Student: The target is a bacterial acylphosphatase: MENNQITVHGRVQGVGFRAATKQIAEQIGVSGWVKNQPDGTVLIEAEGEHGKLQEFIKKIDEGPTPFSKVEALDVKNKSEMNNYKKFKVVQ

The starting binder is a nanobody: EVQLVESGGGLVQPGRSLTLSCAASGFDFRKAVMGWYRQAPGKQRELVAAIRVTLIFYADSVKGRFTISRDNAKNSIYLQMNSLRPEDTALYYCAAFDRSKSNENYWGQGTQVTVSS

A model of the two together, with the target as the first chain:
């Protein structure tokens, strides 16, 4: 079980990104949250098995909706687990 | 010049169906990202459905009830809305995204859908 903080850069706000991220997280089996940032990025905290997190990050990097375009991902492995039980969209 | 013209909105009772249409011109329709957004009073505009070539996205609130489709010969997309609920009441906008030119969508004027007894 790992915790990753992911900052997503690109055309990622106003394009259904947060909703699609939740759908992908639920399908793969990772928990955490996603929110829009004031600087135009999307911030994700995701917890799960290493292989599931890799699959999740790959799907996000590919652009989770047709209107989205991901230009960069910054991924940080966090040492502390928050033990989230589900994945939710935060404002 | 890009134009997106929506039609098919109206007032319907809960449980009924509507089909929205969007006629597009002024860009390469076959490769564009196309979709439907909606905005209810007091709410943020949300993506309802989107289509690019074979990739399709639906919002959770409409999965299994709404179907997006497109007809390249008519430069049009459609939204078939079944089992309509009062919560689907909104102004529905056609949107297009030309991946090669700009980070901004092209928008239609919107067509109102009202679901009410």
């Amino acid at each position: 079980m790992e915790n990753n903080q992911i900052t997503v850069h690109g055309r990622v706000q106003g394009v259904g990104f947060r909703a699609a991220t939740k759908q992908i997280a639920e399908q793969i089996g990772v928990s955490g949250w996603v929110k829009n940032q004031p600087d135009g990025t999307v911030l994700i905290e995701a917890e799960g098995e290493h292989g599931k997190l890799q699959e999740f990050i790959k799907k996000i990097d590919e652009g989770p909706t047709p209107f989205s375009k991901v230009e960069a991902l910054d991924v940080k492995n966090k040492s502390e687990m928050n033990n989230y039980k589900k994945f939710k969209v935060v404002q | 010049e890009v134009q997106l013209v929506e039609s098919g909105g109206g007032l319907v009772q809960p449980g009924r169906s509507l089909t929205l249409s969007c006629a597009a011109s002024g860009f390469d329709f076959r490769k564009a990202v196309m979709g439907w957004y909606r905005q209810a009073p007091g709410k943020q505009r949300e993506l309802v459905a989107a289509i690019r070539v074979t990739l399709i996205f639906y919002a959770d609130s409409v999965k299994g009830r709404f179907t997006i489709s497109r007809d390249n010969a008519k430069n049009s997309i459609y939204l078939q809305m079944n089992s309509l609920r009062p919560e689907d009441t909104a102004l529905y906008y056609c949107a297009a995204f030309d991946r090669s030119k700009s980070n901004e969508n092209y928008w239609g004027q919107g067509t109102q859908v009202t679901v009410s007894s």

Where do they meet?

Tutor: Every structure and binding effect here is inferred by computation, not observed. Numbering runs sequentially along each chain, with no antibody scheme.

The site centres on the target's loop residues P66 and F67. Binder V33 and A50 touch both, L55 and F57 lie against P66, and Y37, L47, A95, F97 and N105 surround F67. Binder N103 and N105 hydrogen-bond to target R11, Y37 to the backbone of G14, and Y58 and D60 to Q23. D60 also forms a salt bridge with target K22.

Student: What does V33->M do in the binder's CDR1?

Tutor: Predicted binding is greatly reduced. Valine rests against target P66 and F67, whereas methionine yields no reliable binding arrangement. The longer chain may not fit.

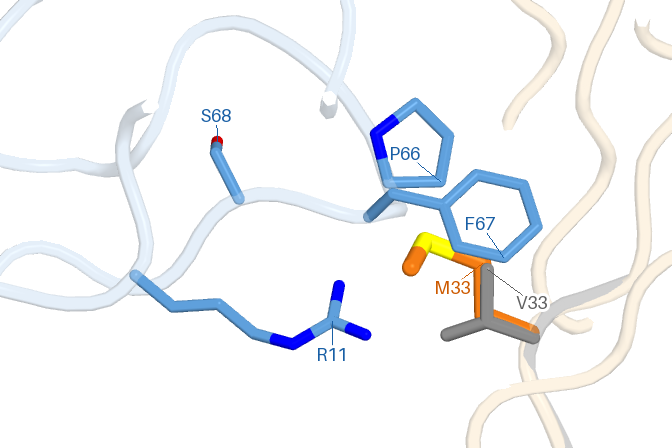
V33->M on the earlier pose near target P66 and F67, with the old side chain gray, the new one orange and target residues blue. Here and below, any dashes link polar atoms that lie close in one sampled model; a bond that most other predictions lack is treated as absent in the text.

Student: And V33->Y?

Tutor: Predicted affinity is far lower, and the binder cannot be placed with confidence. An aromatic ring could in principle stack on target F67, but the space valine occupies is probably too small.

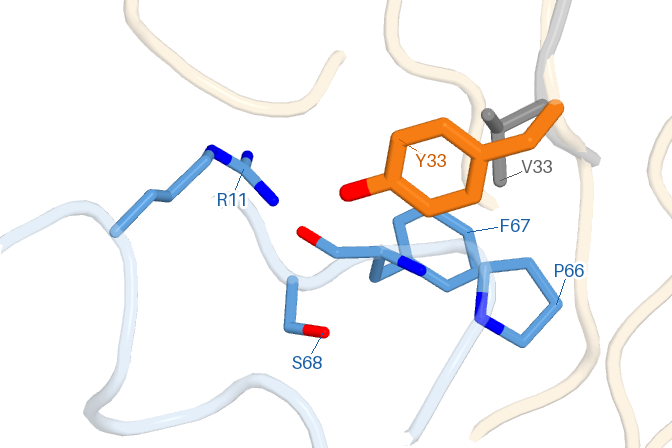
V33->Y on the earlier pose, beside target P66 and F67.

Student: What about L55->F in CDR2?

Tutor: The modelled interface improves greatly, making this variant the current lead. Leucine touches only target P66, while phenylalanine also reaches T65. Its broad ring may cover the loop more fully.

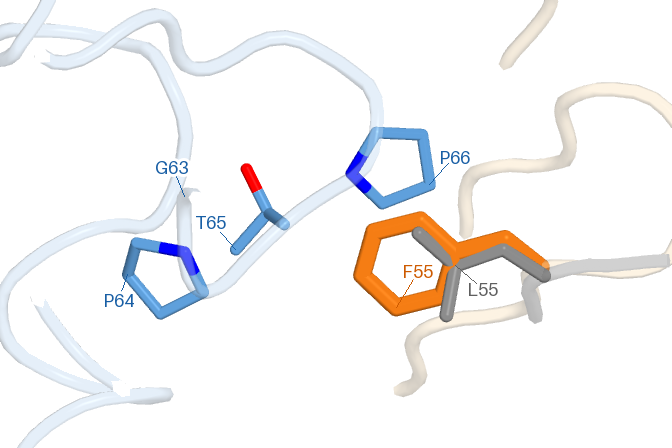
L55->F with target residues G63 to P66.

Student: How does N105->Q in CDR3 compare with that lead?

Tutor: The modelled interaction gets weaker. Glutamine keeps the hydrogen bond to target R11 and the contact with F67, and adds packing against R11, so the contacts do not explain the loss.

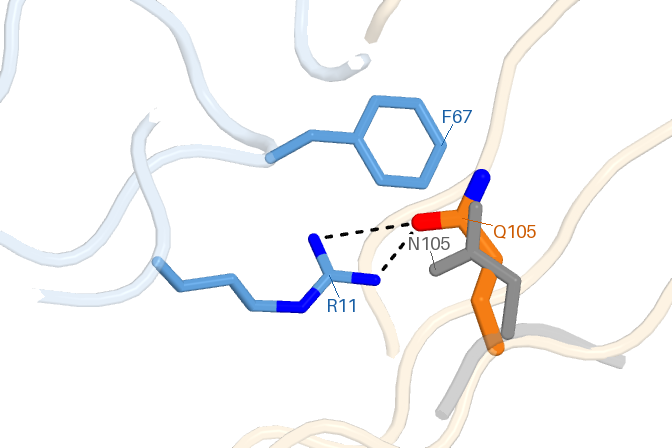
N105->Q with target R11 and F67.

Student: What happens with A50->V in CDR2?

Tutor: Predicted binding falls sharply. Alanine's methyl group sits against target P66 and F67, and with valine no dependable complex emerges. Branching probably crowds that spot.

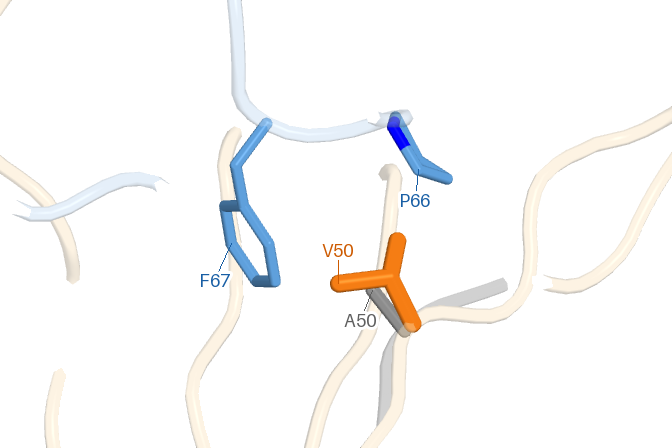
A50->V on the earlier pose, beside target P66 and F67.

Student: And N105->E?

Tutor: Predicted affinity is much lower. Glutamate might seem a natural partner for target R11, but asparagine's contacts with R11 and F67 give way to an uncertain placement. Glutamine and glutamate are both one carbon longer than asparagine, so length may matter, with charge beside F67 perhaps an added cost.

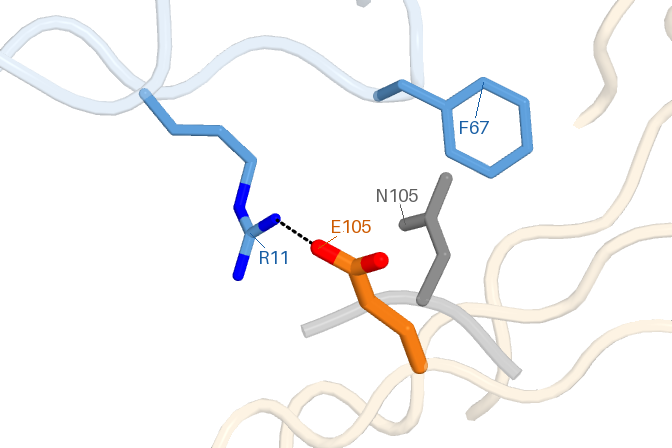
N105->E with target R11 and F67.

Student: What does R52->F do in CDR2?

Tutor: The modelled interface deteriorates badly, leaving no trustworthy pose. Arginine only grazes target P66, so direct contact hardly accounts for this. The mutation might disturb the shape of CDR2.

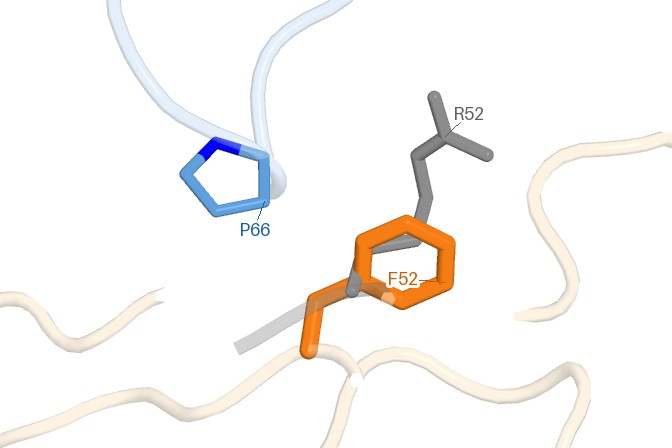
R52->F with target P66.

Student: How about A95->L in CDR3?

Tutor: Predicted binding is reduced. Leucine touches target F67 as alanine does, but binder N105 loses its contact with that ring. The extra bulk may disrupt the packing around it.

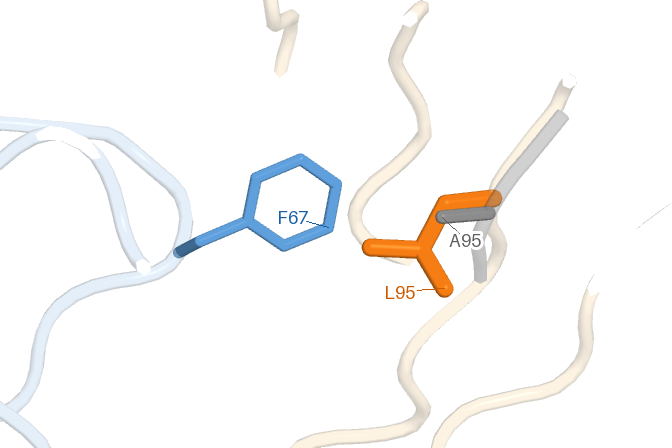
A95->L with target F67.

Student: And F97->W, also in CDR3?

Tutor: Predicted affinity is higher, and this mutation joins F55 in the current lead. Tryptophan retains phenylalanine's contacts with target R11 and F67 and adds K69. Its larger ring system plausibly suits the long arginine and lysine side chains.

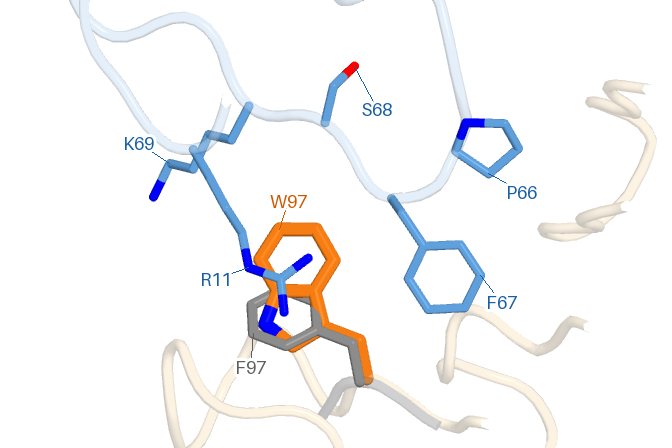
F97->W with target R11, F67 and K69.

Student: What does F55->N do to this lead?

Tutor: Predicted binding is essentially unchanged, so F55 stays. Phenylalanine now lies along target P64, T65 and P66, while asparagine merely brushes P66. The contacts do not explain why losing that packing costs so little.

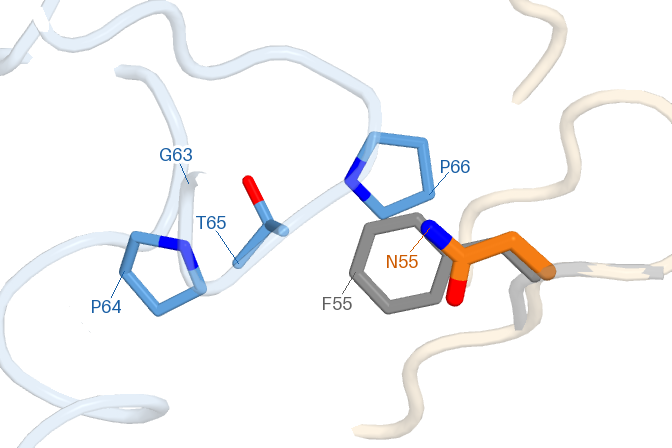
F55->N with target residues G63 to P66.

Student: And F55->R?

Tutor: Predicted affinity is about level, and the current lead stands. Arginine packs against target T65 and P66 and hydrogen-bonds to the backbone of G63 and P64, while binder L47 gains contact with T65. Polar contacts seem an acceptable alternative here, without being an advantage.

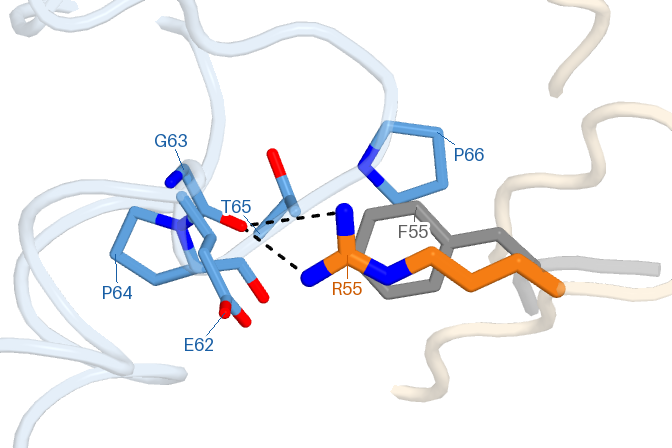
F55->R with target residues E62 to P66.

Student: What about V33->S?

Tutor: The modelled interaction gets stronger, so the current lead now carries S33, F55 and W97. Serine keeps valine's contacts with target P66 and F67 and adds a hydrogen bond to the P66 backbone. Binder F57 also gains contact with target G16, and binder W97 with target S68. A small polar group may let the loop settle closer, which fits the losses with methionine and tyrosine.

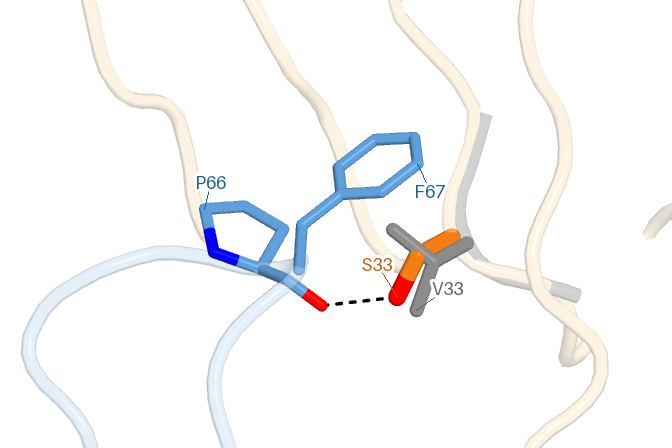
V33->S with target P66 and F67.

Student: How does A95->W fare?

Tutor: Predicted binding is severely reduced. Alanine fits against target F67, but tryptophan gives no credible docking. Together with leucine, this suggests a penalty that grows with size.

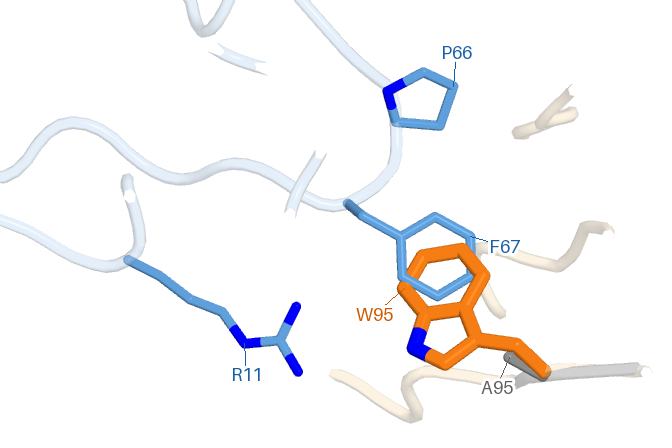
A95->W on the earlier pose, beside target R11, P66 and F67.

Student: And A50->L?

Tutor: The modelled interaction gets far weaker, with no reliable pose. Like valine, leucine probably overfills the space where alanine meets target P66 and F67.

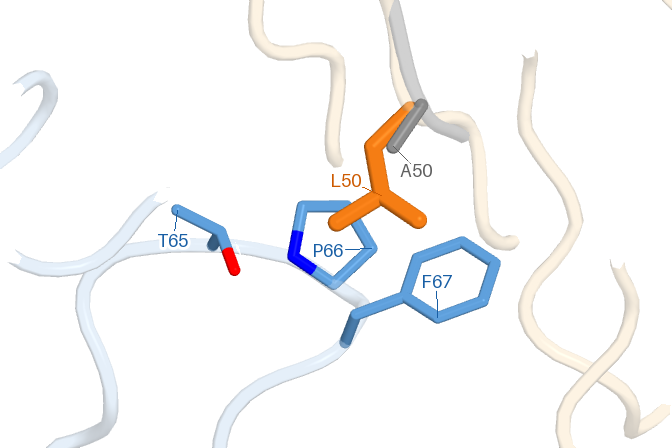
A50->L on the earlier pose, beside target T65, P66 and F67.

Student: What does F55->L, restoring the starting residue, do?

Tutor: Predicted affinity hardly moves, and F55 is kept. Leucine touches target T65 and P66 but not P64. Binder R52 gains packing against P66, while binder L47 loses target G16. Phenylalanine's earlier large advantage does not recur, perhaps because S33 and W97 make this position less important.

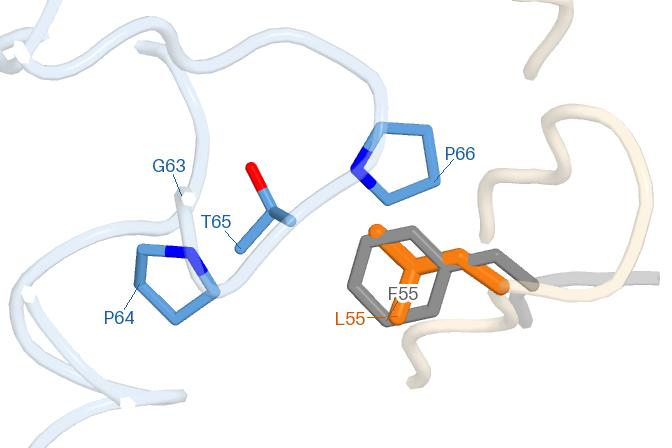
F55->L with target residues G63 to P66.

Student: What about F57->N in CDR2?

Tutor: The modelled interface deteriorates greatly. Phenylalanine spans target G16, A19, A20 and T65, whereas with asparagine the binder sits differently and this residue meets target E71. The ring probably anchors the binder where the helix and loops come together.

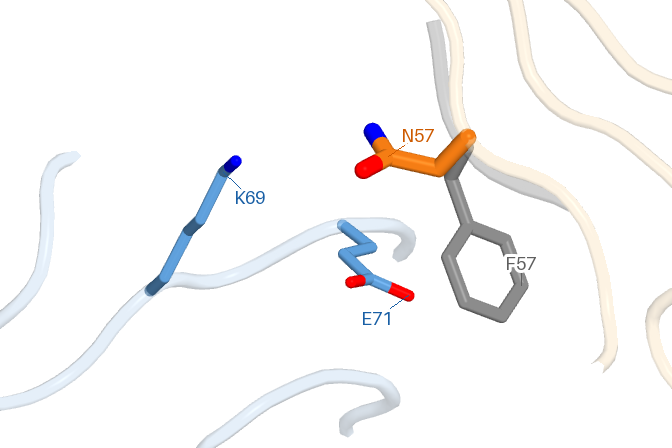
F57->N with target K69 and E71, the earlier binder overlaid on the variant's pose.

Student: And W97->Y?

Tutor: Predicted binding is much the same, so W97 remains. Tyrosine keeps target R11 and F67 but gives up S68 and K69. Binder R52 gains packing against target P66, and binder L47 loses target G16. Either ring appears adequate, so reaching K69 may not be essential.

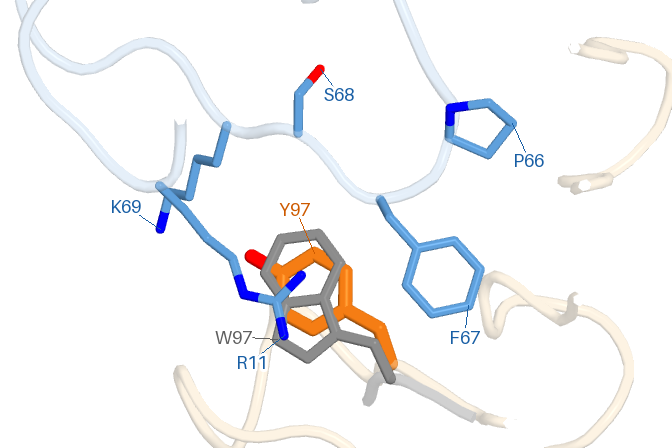
W97->Y with target R11, F67, S68 and K69.

Student: How does I51->L in CDR2 compare?

Tutor: Predicted affinity drops steeply, and the binder's placement becomes uncertain. Isoleucine has only a glancing contact with target P66, which does not explain this. It may instead support the fold around CDR2.

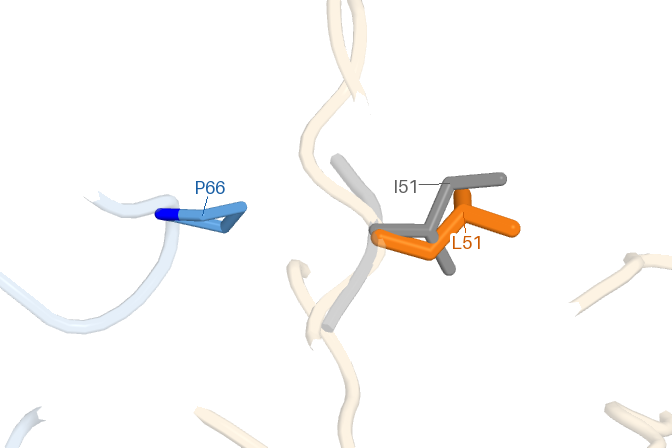
I51->L on the earlier pose, beside target P66.

Student: What does R99->Q do in CDR3?

Tutor: The modelled interaction is about as strong as before, and R99 stays. Glutamine removes a positive charge near target K69 and packs against that lysine. Binder R52 gains packing and a backbone hydrogen bond at target P66, while binder W97 loses target S68. These changes may offset each other, or the repulsion may be minor.

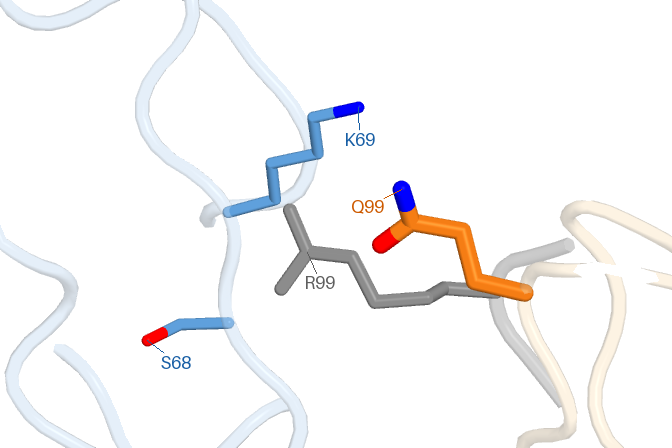
R99->Q with target S68 and K69.

Student: Which design ranks highest overall?

Tutor: The variant V33->S/L55->F/F97->W, with a confidently modelled interface and predicted binding greatly improved over the start: EVQLVESGGGLVQPGRSLTLSCAASGFDFRKASMGWYRQAPGKQRELVAAIRVTFIFYADSVKGRFTISRDNAKNSIYLQMNSLRPEDTALYYCAAWDRSKSNENYWGQGTQVTVSS

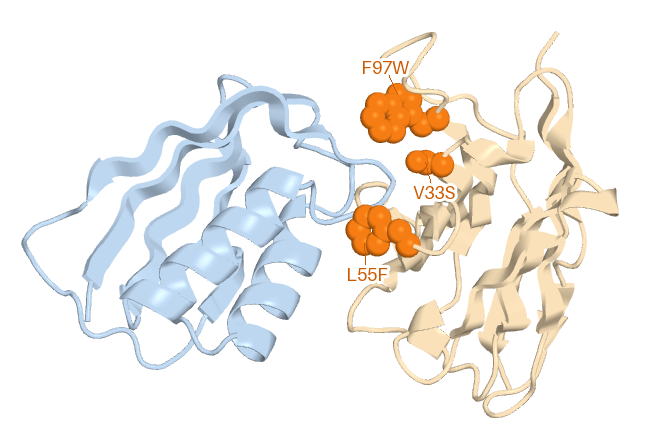
The final complex, with the target pale blue, the binder pale orange and the side chains of S33, F55 and W97 as orange spheres.

Student: So what does this target want from a binder?

Tutor: The predictions favor a close fit around target P66 and F67, lined by small binder residues: alanine at 50 and 95, and a hydrogen-bonding serine at 33. Around these, they favor phenylalanine at 57 against the target's helix, tryptophan or tyrosine at 97 against target R11 and F67, and asparagine at 105. Phenylalanine at 55 helps in the starting background, but that position later tolerates quite different side chains. Binder Y37, L47, Y58, D60 and N103 supply further contacts, though no variant tests them.

The changes to avoid are added bulk at 33, 50 or 95, longer polar side chains at 105, and loss of the ring at 57. The predictions also favor keeping I51 and R52, since a residue with little target contact is not necessarily free to change.